# Nanobody substitutions against ribosomal RNA large subunit methyltransferase H

The target is ribosomal RNA large subunit methyltransferase H from Desulforamulus reducens.

Target sequence: MIKISILCVGKLKEKYLAEGIKEYLKRLTPYAKVDISEVPDEPCPENAPMAIEEQVRQKEADKLAKKLRPGTFLVVLDLKGKMLSSEDMAGKIQDLALSGKSDLTFIIGGSIGLAPSLVERANLLLALSNLTFPHQLVRLLLMEQIYRWFKIIHNEPYHK

Starting nanobody, numbered sequentially: QVQLVESGGGLVQAGGSLRLSCTASGRTDSLKIVAWFRQAPGKERDRVSAINLSGSRTWYHDSVKGRFTISRDNAKNTVYLQMNSLKPEDTAVYYCAASKSFLSSDEEDYDYWGQGTQVTVSS

In silico complex, binder last:
């Protein structure tokens, strides 16, 4: 069974998002072992100098990197990433499965983004949209997309 | 409940080509992946190529990339392995295997096996 880790910066604040994520975790149990882990966001002063922001990004990246398993296929969510269709992502998961790669990790950064040191480690840099969303809503969107990808893979009704 | 029959093996000169066929019979609608494995004398059995039967997704071991092509004909329940630019190192018994699971990389993941076909590549 494929193992999927979702690493997030910051704690989930809204009950409706937590309930939505819990529902998709339940729906995913037949298809994959999915876990979600949070690292604390680093305090960053409003209007901080660029050097301070870079230090904050690096500290958050260091915390995330400690949770990466060796050999995981690393997907970093970033607005500068590729926009792929749901079918493209389902196909990529199938390709990974065929090659014996059964460990995937998705990273959702904090409000100030991710340090280049972590972004450069990505096997795939992925953009869900050109639109900007709150990071905690991105967590829910990713969960829905992962479910959709498995429905496509299994050729089950859901994706039109 | 599924039978796999390989054909197309034989003796060929280095640089030559062979096409292996794997025909499935029985309750084949549950099959998700078909793969070719090979076992050289004194070696472990290794996966050479695999194809996803629900899509056109394929996988190749690095040692055969660019030389081997896996394909399928769903109407005939047949999977082919086109082997080009053959080397003496490709000499092995080639086995067709099928799995009911999409996560199928190791030989333990495959539910059904053919009897194998000998491929011999002479210098």
């Amino acid at each position: 069974m494929i193992k999927i880790s979702i690493l997030c910066v910051g704690k989930l604040k809204e009950k409706y998002l937590a309930e939505g994520i819990k529902e998709y975790l339940k729906r995913l149990t037949p298809y994959a072992k999915v876990d979600i882990s949070e690292v604390p966001d680093e305090p960053c002063p409003e209007n901080a100098p660029m050097a301070i922001e870079e230090q904050v990004r690096q500290k958050e990246a260091d915390k995330l990197a400690k949770k990466l398993r060796p050999g995981t296929f690393l997907v970093v969510l970033d607005l500068k990433g590729k926009m792929l269709s749901s079918e493209d992502m389902a196909g990529k998961i199938q390709d990974l499965a065929l090659s014996g790669k059964s460990d995937l990790t998705f990273i959702i950064g904090g409000s100030i983004g991710l340090a280049p040191s972590l972004v450069e480690r990505a096997n795939l840099l992925l953009a869900l949209s050109n639109l900007t969303f709150p990071h905690q809503l991105v967590r829910l969107l990713l969960m829905e997309q992962i479910y959709r990808w498995f429905k496509i893979i299994h050729n089950e009704p859901y994706h039109k | 409940q599924v039978q796999l029959v390989e054909s197309g093996g034989g003796l060929v000169q280095a640089g030559g080509s062979l096409r292996l066929s794997c025909t499935a019979s029985g309750r084949t609608d549950s099959l998700k992946i078909v793969a070719w494995f090979r076992q050289a004398p004194g070696k472990e059995r290794d996966r050479v190529s695999a194809i996803n039967l629900s899509g056109s997704r394929t996988w190749y071991h690095d040692s055969v990339k660019g030389r081997f092509t896996i394909s399928r004909d769903n109407a005939k329940n047949t999977v082919y392995l086109q082997m080009n630019s053959l080397k003496p190192e490709d000499t092995a018994v080639y086995y067709c295997a099928a799995s009911k699971s999409f996560l199928s990389s190791d030989e333990e993941d495959y539910d059904y096996w053919g009897q194998g076909t000998q491929v011999t590549v002479s210098s």

Every structure and binding effect below is a computer prediction, not a measurement.

## S104A

The binder's S104, in CDR3, only grazes target A97. The variant carrying S104A is predicted to outbind the starting design and becomes the parent, the design on which further substitutions are made.

Alanine only brushes target A97 and L98, but the pose shifts: binder L103 leaves target S102 and gains I93, Q94 and F150. The benefit probably comes from this better seating of the neighboring leucine.

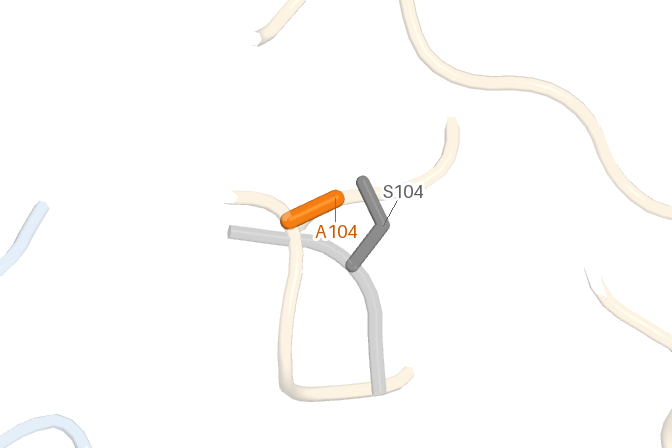
S104A, with no target residue near enough to draw; close-ups show old side chains in gray, new ones in orange and target residues in blue. The close-ups each come from a single predicted structure, whose polar contacts are dashed; the discussion ignores those that don't recur across predictions.

## S54R

In CDR2, S54 lightly touches target N155. With S54R, the binder is expected to bind less avidly than the parent. Arginine makes the same glancing contact, so the contacts don't explain the drop. Serine stays.

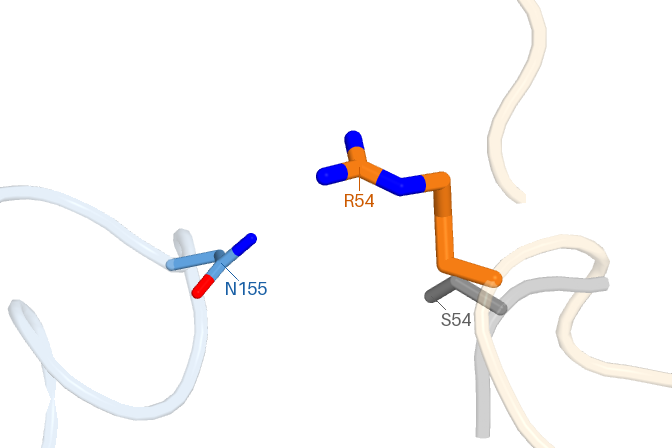
S54R beside target N155.

## F102M

The binder's F102 rests against target I153 and H154. F102M makes the binder more potent in the prediction, and this variant is the new parent. Methionine keeps only the H154 packing, so extra contact isn't the explanation. A flexible chain may simply fit this helix surface more easily than a rigid ring.

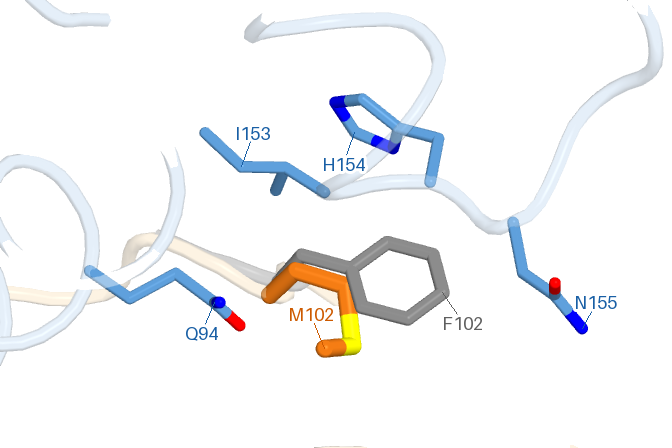
F102M with target Q94, I153, H154 and N155.

## D106Y

D106 in CDR3 skims the target loop at G100 and S102. D106Y is modelled as a strongly affinity-reducing change and is dropped.

Tyrosine hydrogen-bonds to target S102 and the G100 backbone, and binder S105 trades its packing on target A97 for a backbone hydrogen bond. Binder A50 also loses target L98. Accommodating the ring may cost more in packing than the new bonds repay.

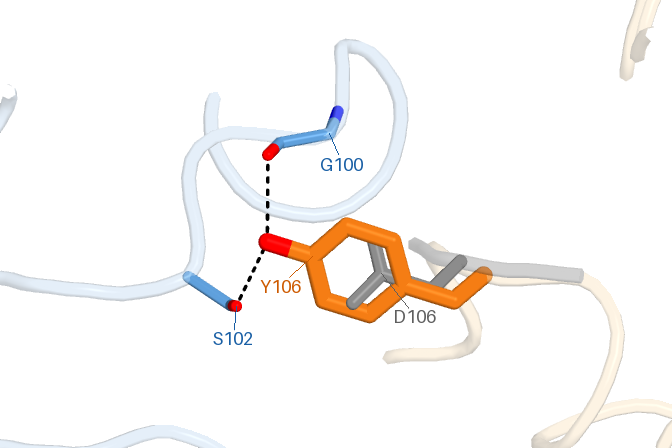
D106Y with target G100 and S102.

## M102I

The parent's M102 lies against target H154. Predicted binding after M102I is about unchanged, so methionine stays. Isoleucine packs against target I153 instead, apparently exchanging one contact for a comparable one.

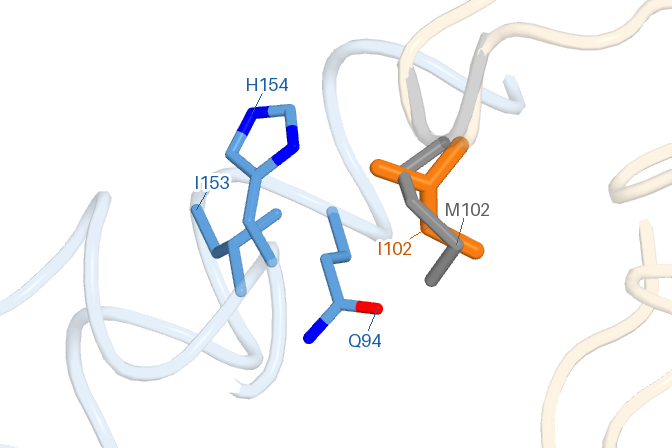
M102I with target Q94, I153 and H154.

## T58D

T58 in CDR2 just reaches target L98. The binder carrying T58D roughly matches the parent in computed binding. Aspartate is equally peripheral, which probably explains why its charge is tolerated. The parent is kept.

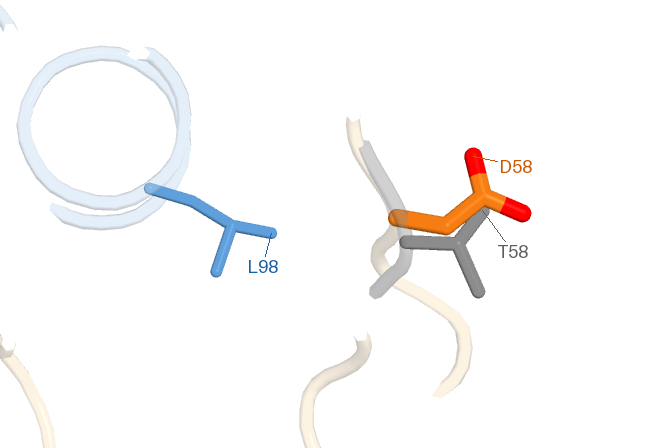
T58D near target L98.

## W59Y/S105R

Binder W59 covers target L98 and S99, while S105 sits against target A97 and G100. With W59Y/S105R, the binder is expected to bind far less avidly, and the pair is discarded.

No reliable pose emerges. The smaller ring might cover L98 poorly, or arginine might crowd a spot that fits serine, but the two effects can't be separated.

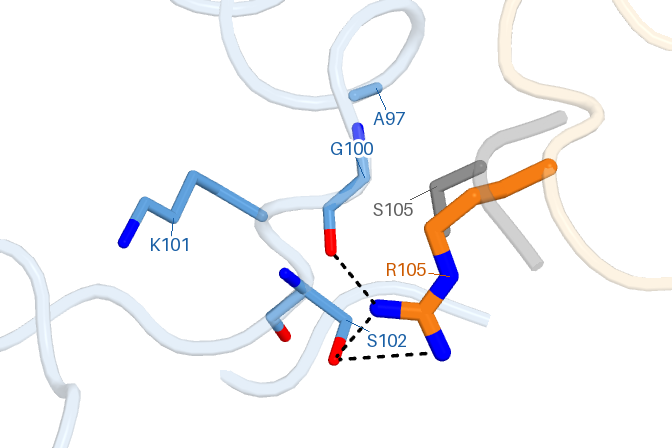
The S105R substitution with target A97, G100, K101 and S102.

## R57F/L103I

Binder R57 lies along target G91, Q94 and D95, hydrogen-bonding to the G91 backbone and forming a salt bridge with D95. Binder L103 nestles among target I2, I93, Q94, A97, F150 and I153. R57F/L103I renders the binder far less potent in the prediction and is not kept.

The complex has no trustworthy pose. Phenylalanine cannot form the salt bridge, and isoleucine branches closer to the backbone than leucine does; either could be responsible.

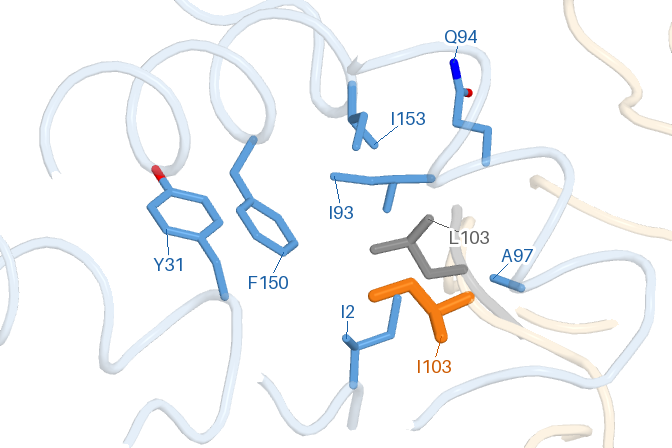
L103I, with the variant overlaid on the earlier design's pose, among target I2, Y31, I93, Q94, A97, F150 and I153.

## D106E

The parent's D106 still only skims target G100 and S102. D106E is modelled as roughly affinity-neutral, so aspartate remains. Glutamate preserves the charge and reaches target S102 with a hydrogen bond, which may be worth little in competition with water.

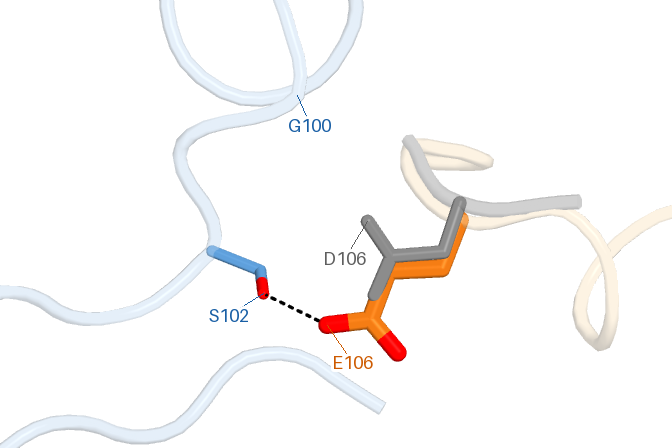
D106E with target G100 and S102.

## L103F/S105H

Binder L103 occupies the largely hydrophobic patch around target I93 and F150, with S105 against target A97 and G100. Predicted binding after L103F/S105H is greatly reduced, and the parent stands.

Phenylalanine packs only against target I2 and A97, and histidine only against G100. Binder A50 loses target L98, and R57 loses its bond to target G91. Together, the rings seem too bulky for close seating.

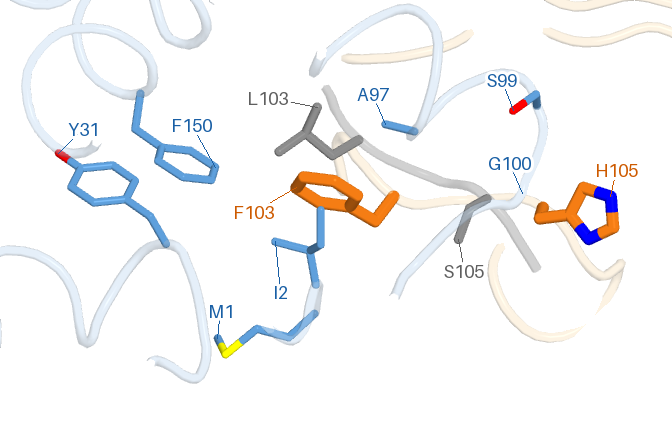
L103F/S105H with target M1, I2, Y31, A97, S99, G100 and F150.

## R57S/W59Q

Binder R57 and W59 between them span the target helix from G91 to S99. The binder carrying R57S/W59Q is predicted to fall far short of the parent and is set aside. It has no dependable pose, plausibly because the salt bridge to target D95 and the aromatic cover over L98 disappear together.

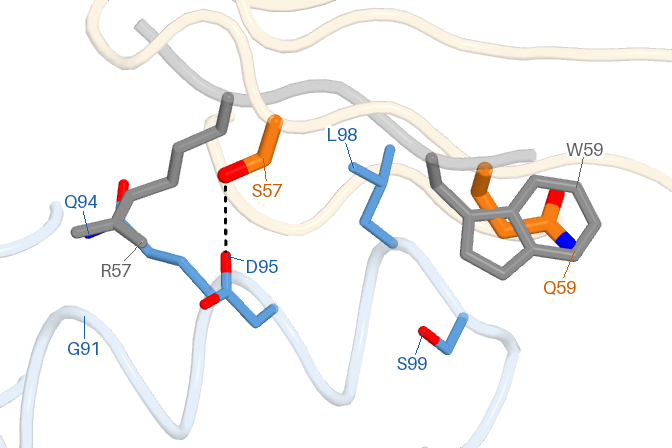
R57S/W59Q with target G91, Q94, D95, L98 and S99.

## L103Y

Binder L103 contacts nonpolar target residues including I2, I93, F150 and I153. With L103Y alone, the binder is expected to bind less avidly, so leucine stays.

Tyrosine keeps target I2, A97 and F150 and hydrogen-bonds to H154, but gives up I93, Q94 and I153. Binder A50 and S105 also lose their packing. The ring probably fits the patch poorly, and its hydrogen bond doesn't compensate.

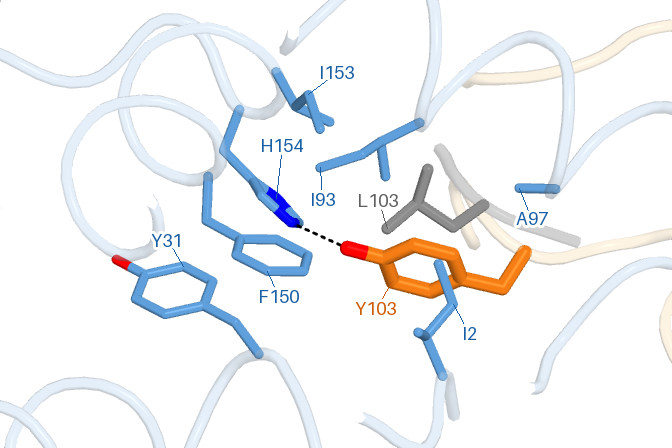
L103Y with target I2, Y31, I93, A97, F150, I153 and H154.

## I33V/A50V

I33 in CDR1 and A50 in CDR2 both press against target L98. I33V/A50V leaves the binder less potent in the prediction and is not carried forward.

V50 still packs there, but the shorter V33 hardly reaches. Framework R47 gains a hydrogen bond to the target S99 backbone. A looser fit around L98 is a plausible cause, though neither substitution is tested alone.

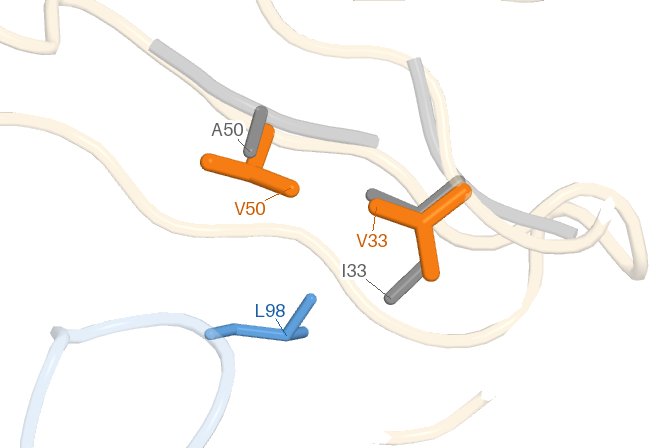
I33V/A50V around target L98.

## L103R

The parent's L103 is tucked against target I93, F150 and their neighbors. L103R is modelled as a severely affinity-reducing change and is rejected. The prediction cannot settle on a pose, most likely because a long, charged side chain is ill suited to this greasy patch.

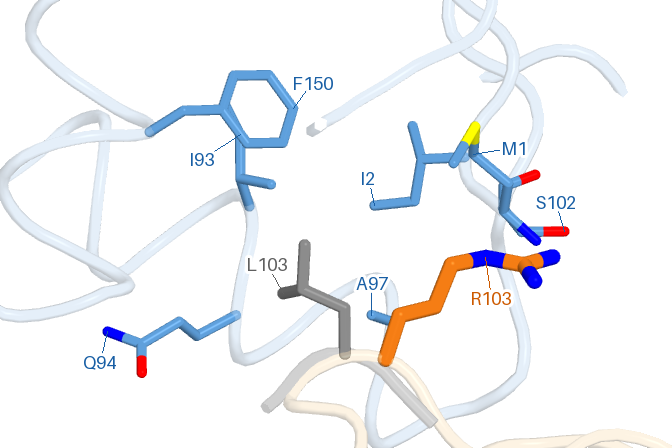
L103R, with the variant overlaid on the earlier design's pose, near target M1, I2, I93, Q94, A97, S102 and F150.

## R57L/L103M

Binder R57 pairs with target D95, and L103 fills the patch by target F150. Predicted binding after R57L/L103M is sharply reduced, leaving the parent in place.

The pose is too uncertain to read contacts from. Methionine is a fairly conservative replacement, so the missing salt bridge is a tempting explanation, but this pair doesn't establish it.

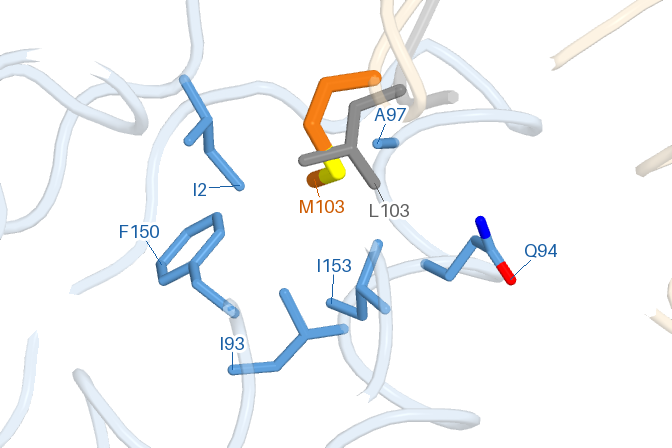
The L103M substitution with target I2, I93, Q94, A97, F150 and I153.

## T58I/S105A

Binder T58 grazes target L98, and S105 rests on target A97 and G100. The binder carrying T58I/S105A is predicted to outbind the parent and replaces it.

I58 remains peripheral, while A105 adds packing against target S102. Binder R47 gains a hydrogen bond to the target A97 backbone, and D106 gains one to target S102. Alanine may let CDR3 settle closer, although a contribution from isoleucine can't be excluded.

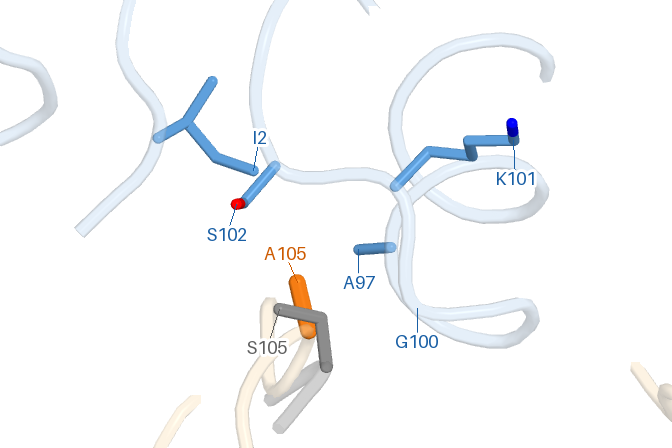
The S105A substitution with target I2, A97, G100, K101 and S102.

## D106P/D109E

Binder D106 now hydrogen-bonds to target S102, and D109 brushes target M1. With D106P/D109E, the binder is expected to bind much less avidly, and the pair is dropped.

Proline makes no lasting target contact, while E109 hydrogen-bonds to the target M1 backbone. Binder R47 and R57 lose their bonds to target A97 and G91 respectively, and L103 loses target I93. Either substitution might shift CDR3 and unsettle the wider interface.

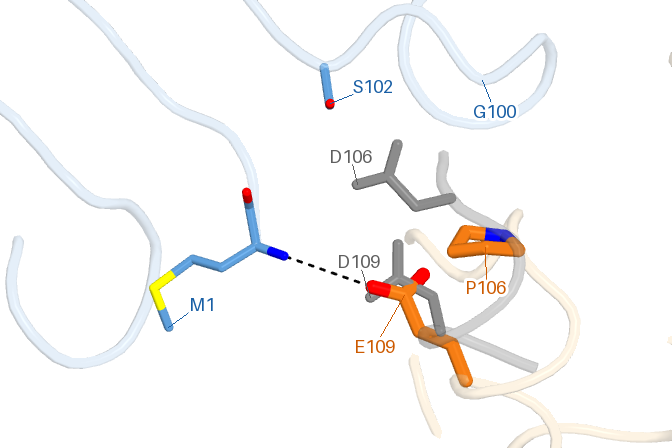
D106P/D109E with target M1, G100 and S102.

## M102I/D109E

Binder M102 packs against target H154, and D109 lightly touches target M1. M102I/D109E makes the binder far less potent in the prediction and is not adopted.

I102 only grazes target Q94, I153 and H154, and E109 stays marginal at M1. Binder L103 loses target I93, while R47 and A105 lose target A97. M102I was about neutral earlier, which casts suspicion on D109E, but the parent has changed since then and D109E is never tested alone.

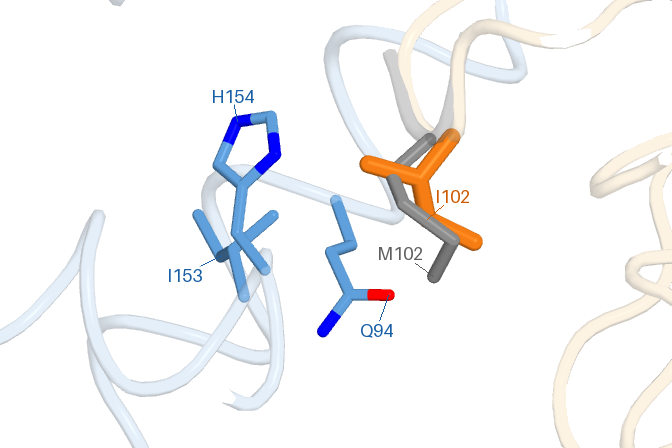
The M102I substitution with target Q94, I153 and H154.

## The resulting design

The best design carries T58I/F102M/S104A/S105A. It is predicted to bind far better than the starting nanobody, with a confidently modelled interface.

Final sequence: QVQLVESGGGLVQAGGSLRLSCTASGRTDSLKIVAWFRQAPGKERDRVSAINLSGSRIWYHDSVKGRFTISRDNAKNTVYLQMNSLKPEDTAVYYCAASKSMLAADEEDYDYWGQGTQVTVSS

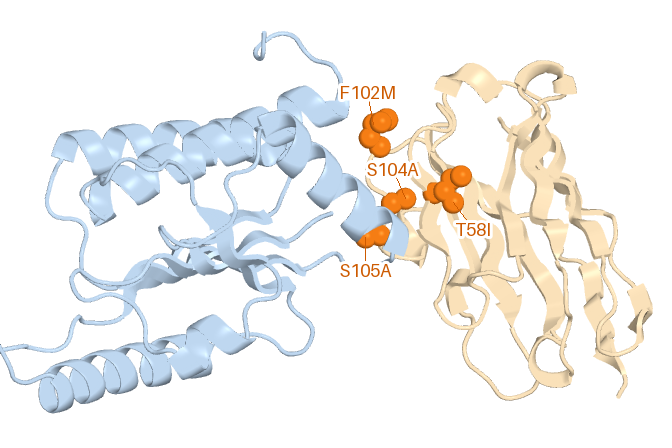
The whole final complex, with the target in pale blue, the binder in pale orange and side chains that differ from the start as orange spheres.

## What this target wants

The predictions favor leucine at binder position 103, seated among target I2, I93, Q94, A97, F150 and I153. Tyrosine and arginine each weaken predicted binding there. Around that leucine, they favor methionine at 102 against target H154 and small alanines at 104 and 105. An acidic residue suits 106 beside target S102, whereas tyrosine does not, and 109 is safest left as aspartate.

Along the target helix, the predictions favor keeping binder R57 for target D95 and G91, with I33, A50 and W59 around target L98 and R47 bonding to the nearby backbone. The evidence for these positions comes from contacts and paired substitutions, so their individual weight is uncertain. Binder position 58 appears tolerant, while 54 prefers serine to arginine.

Overall, the modelled interface rewards close fit. Avoid extra bulk at binder positions 103 to 106, and be wary of gaining a hydrogen bond at the expense of existing packing.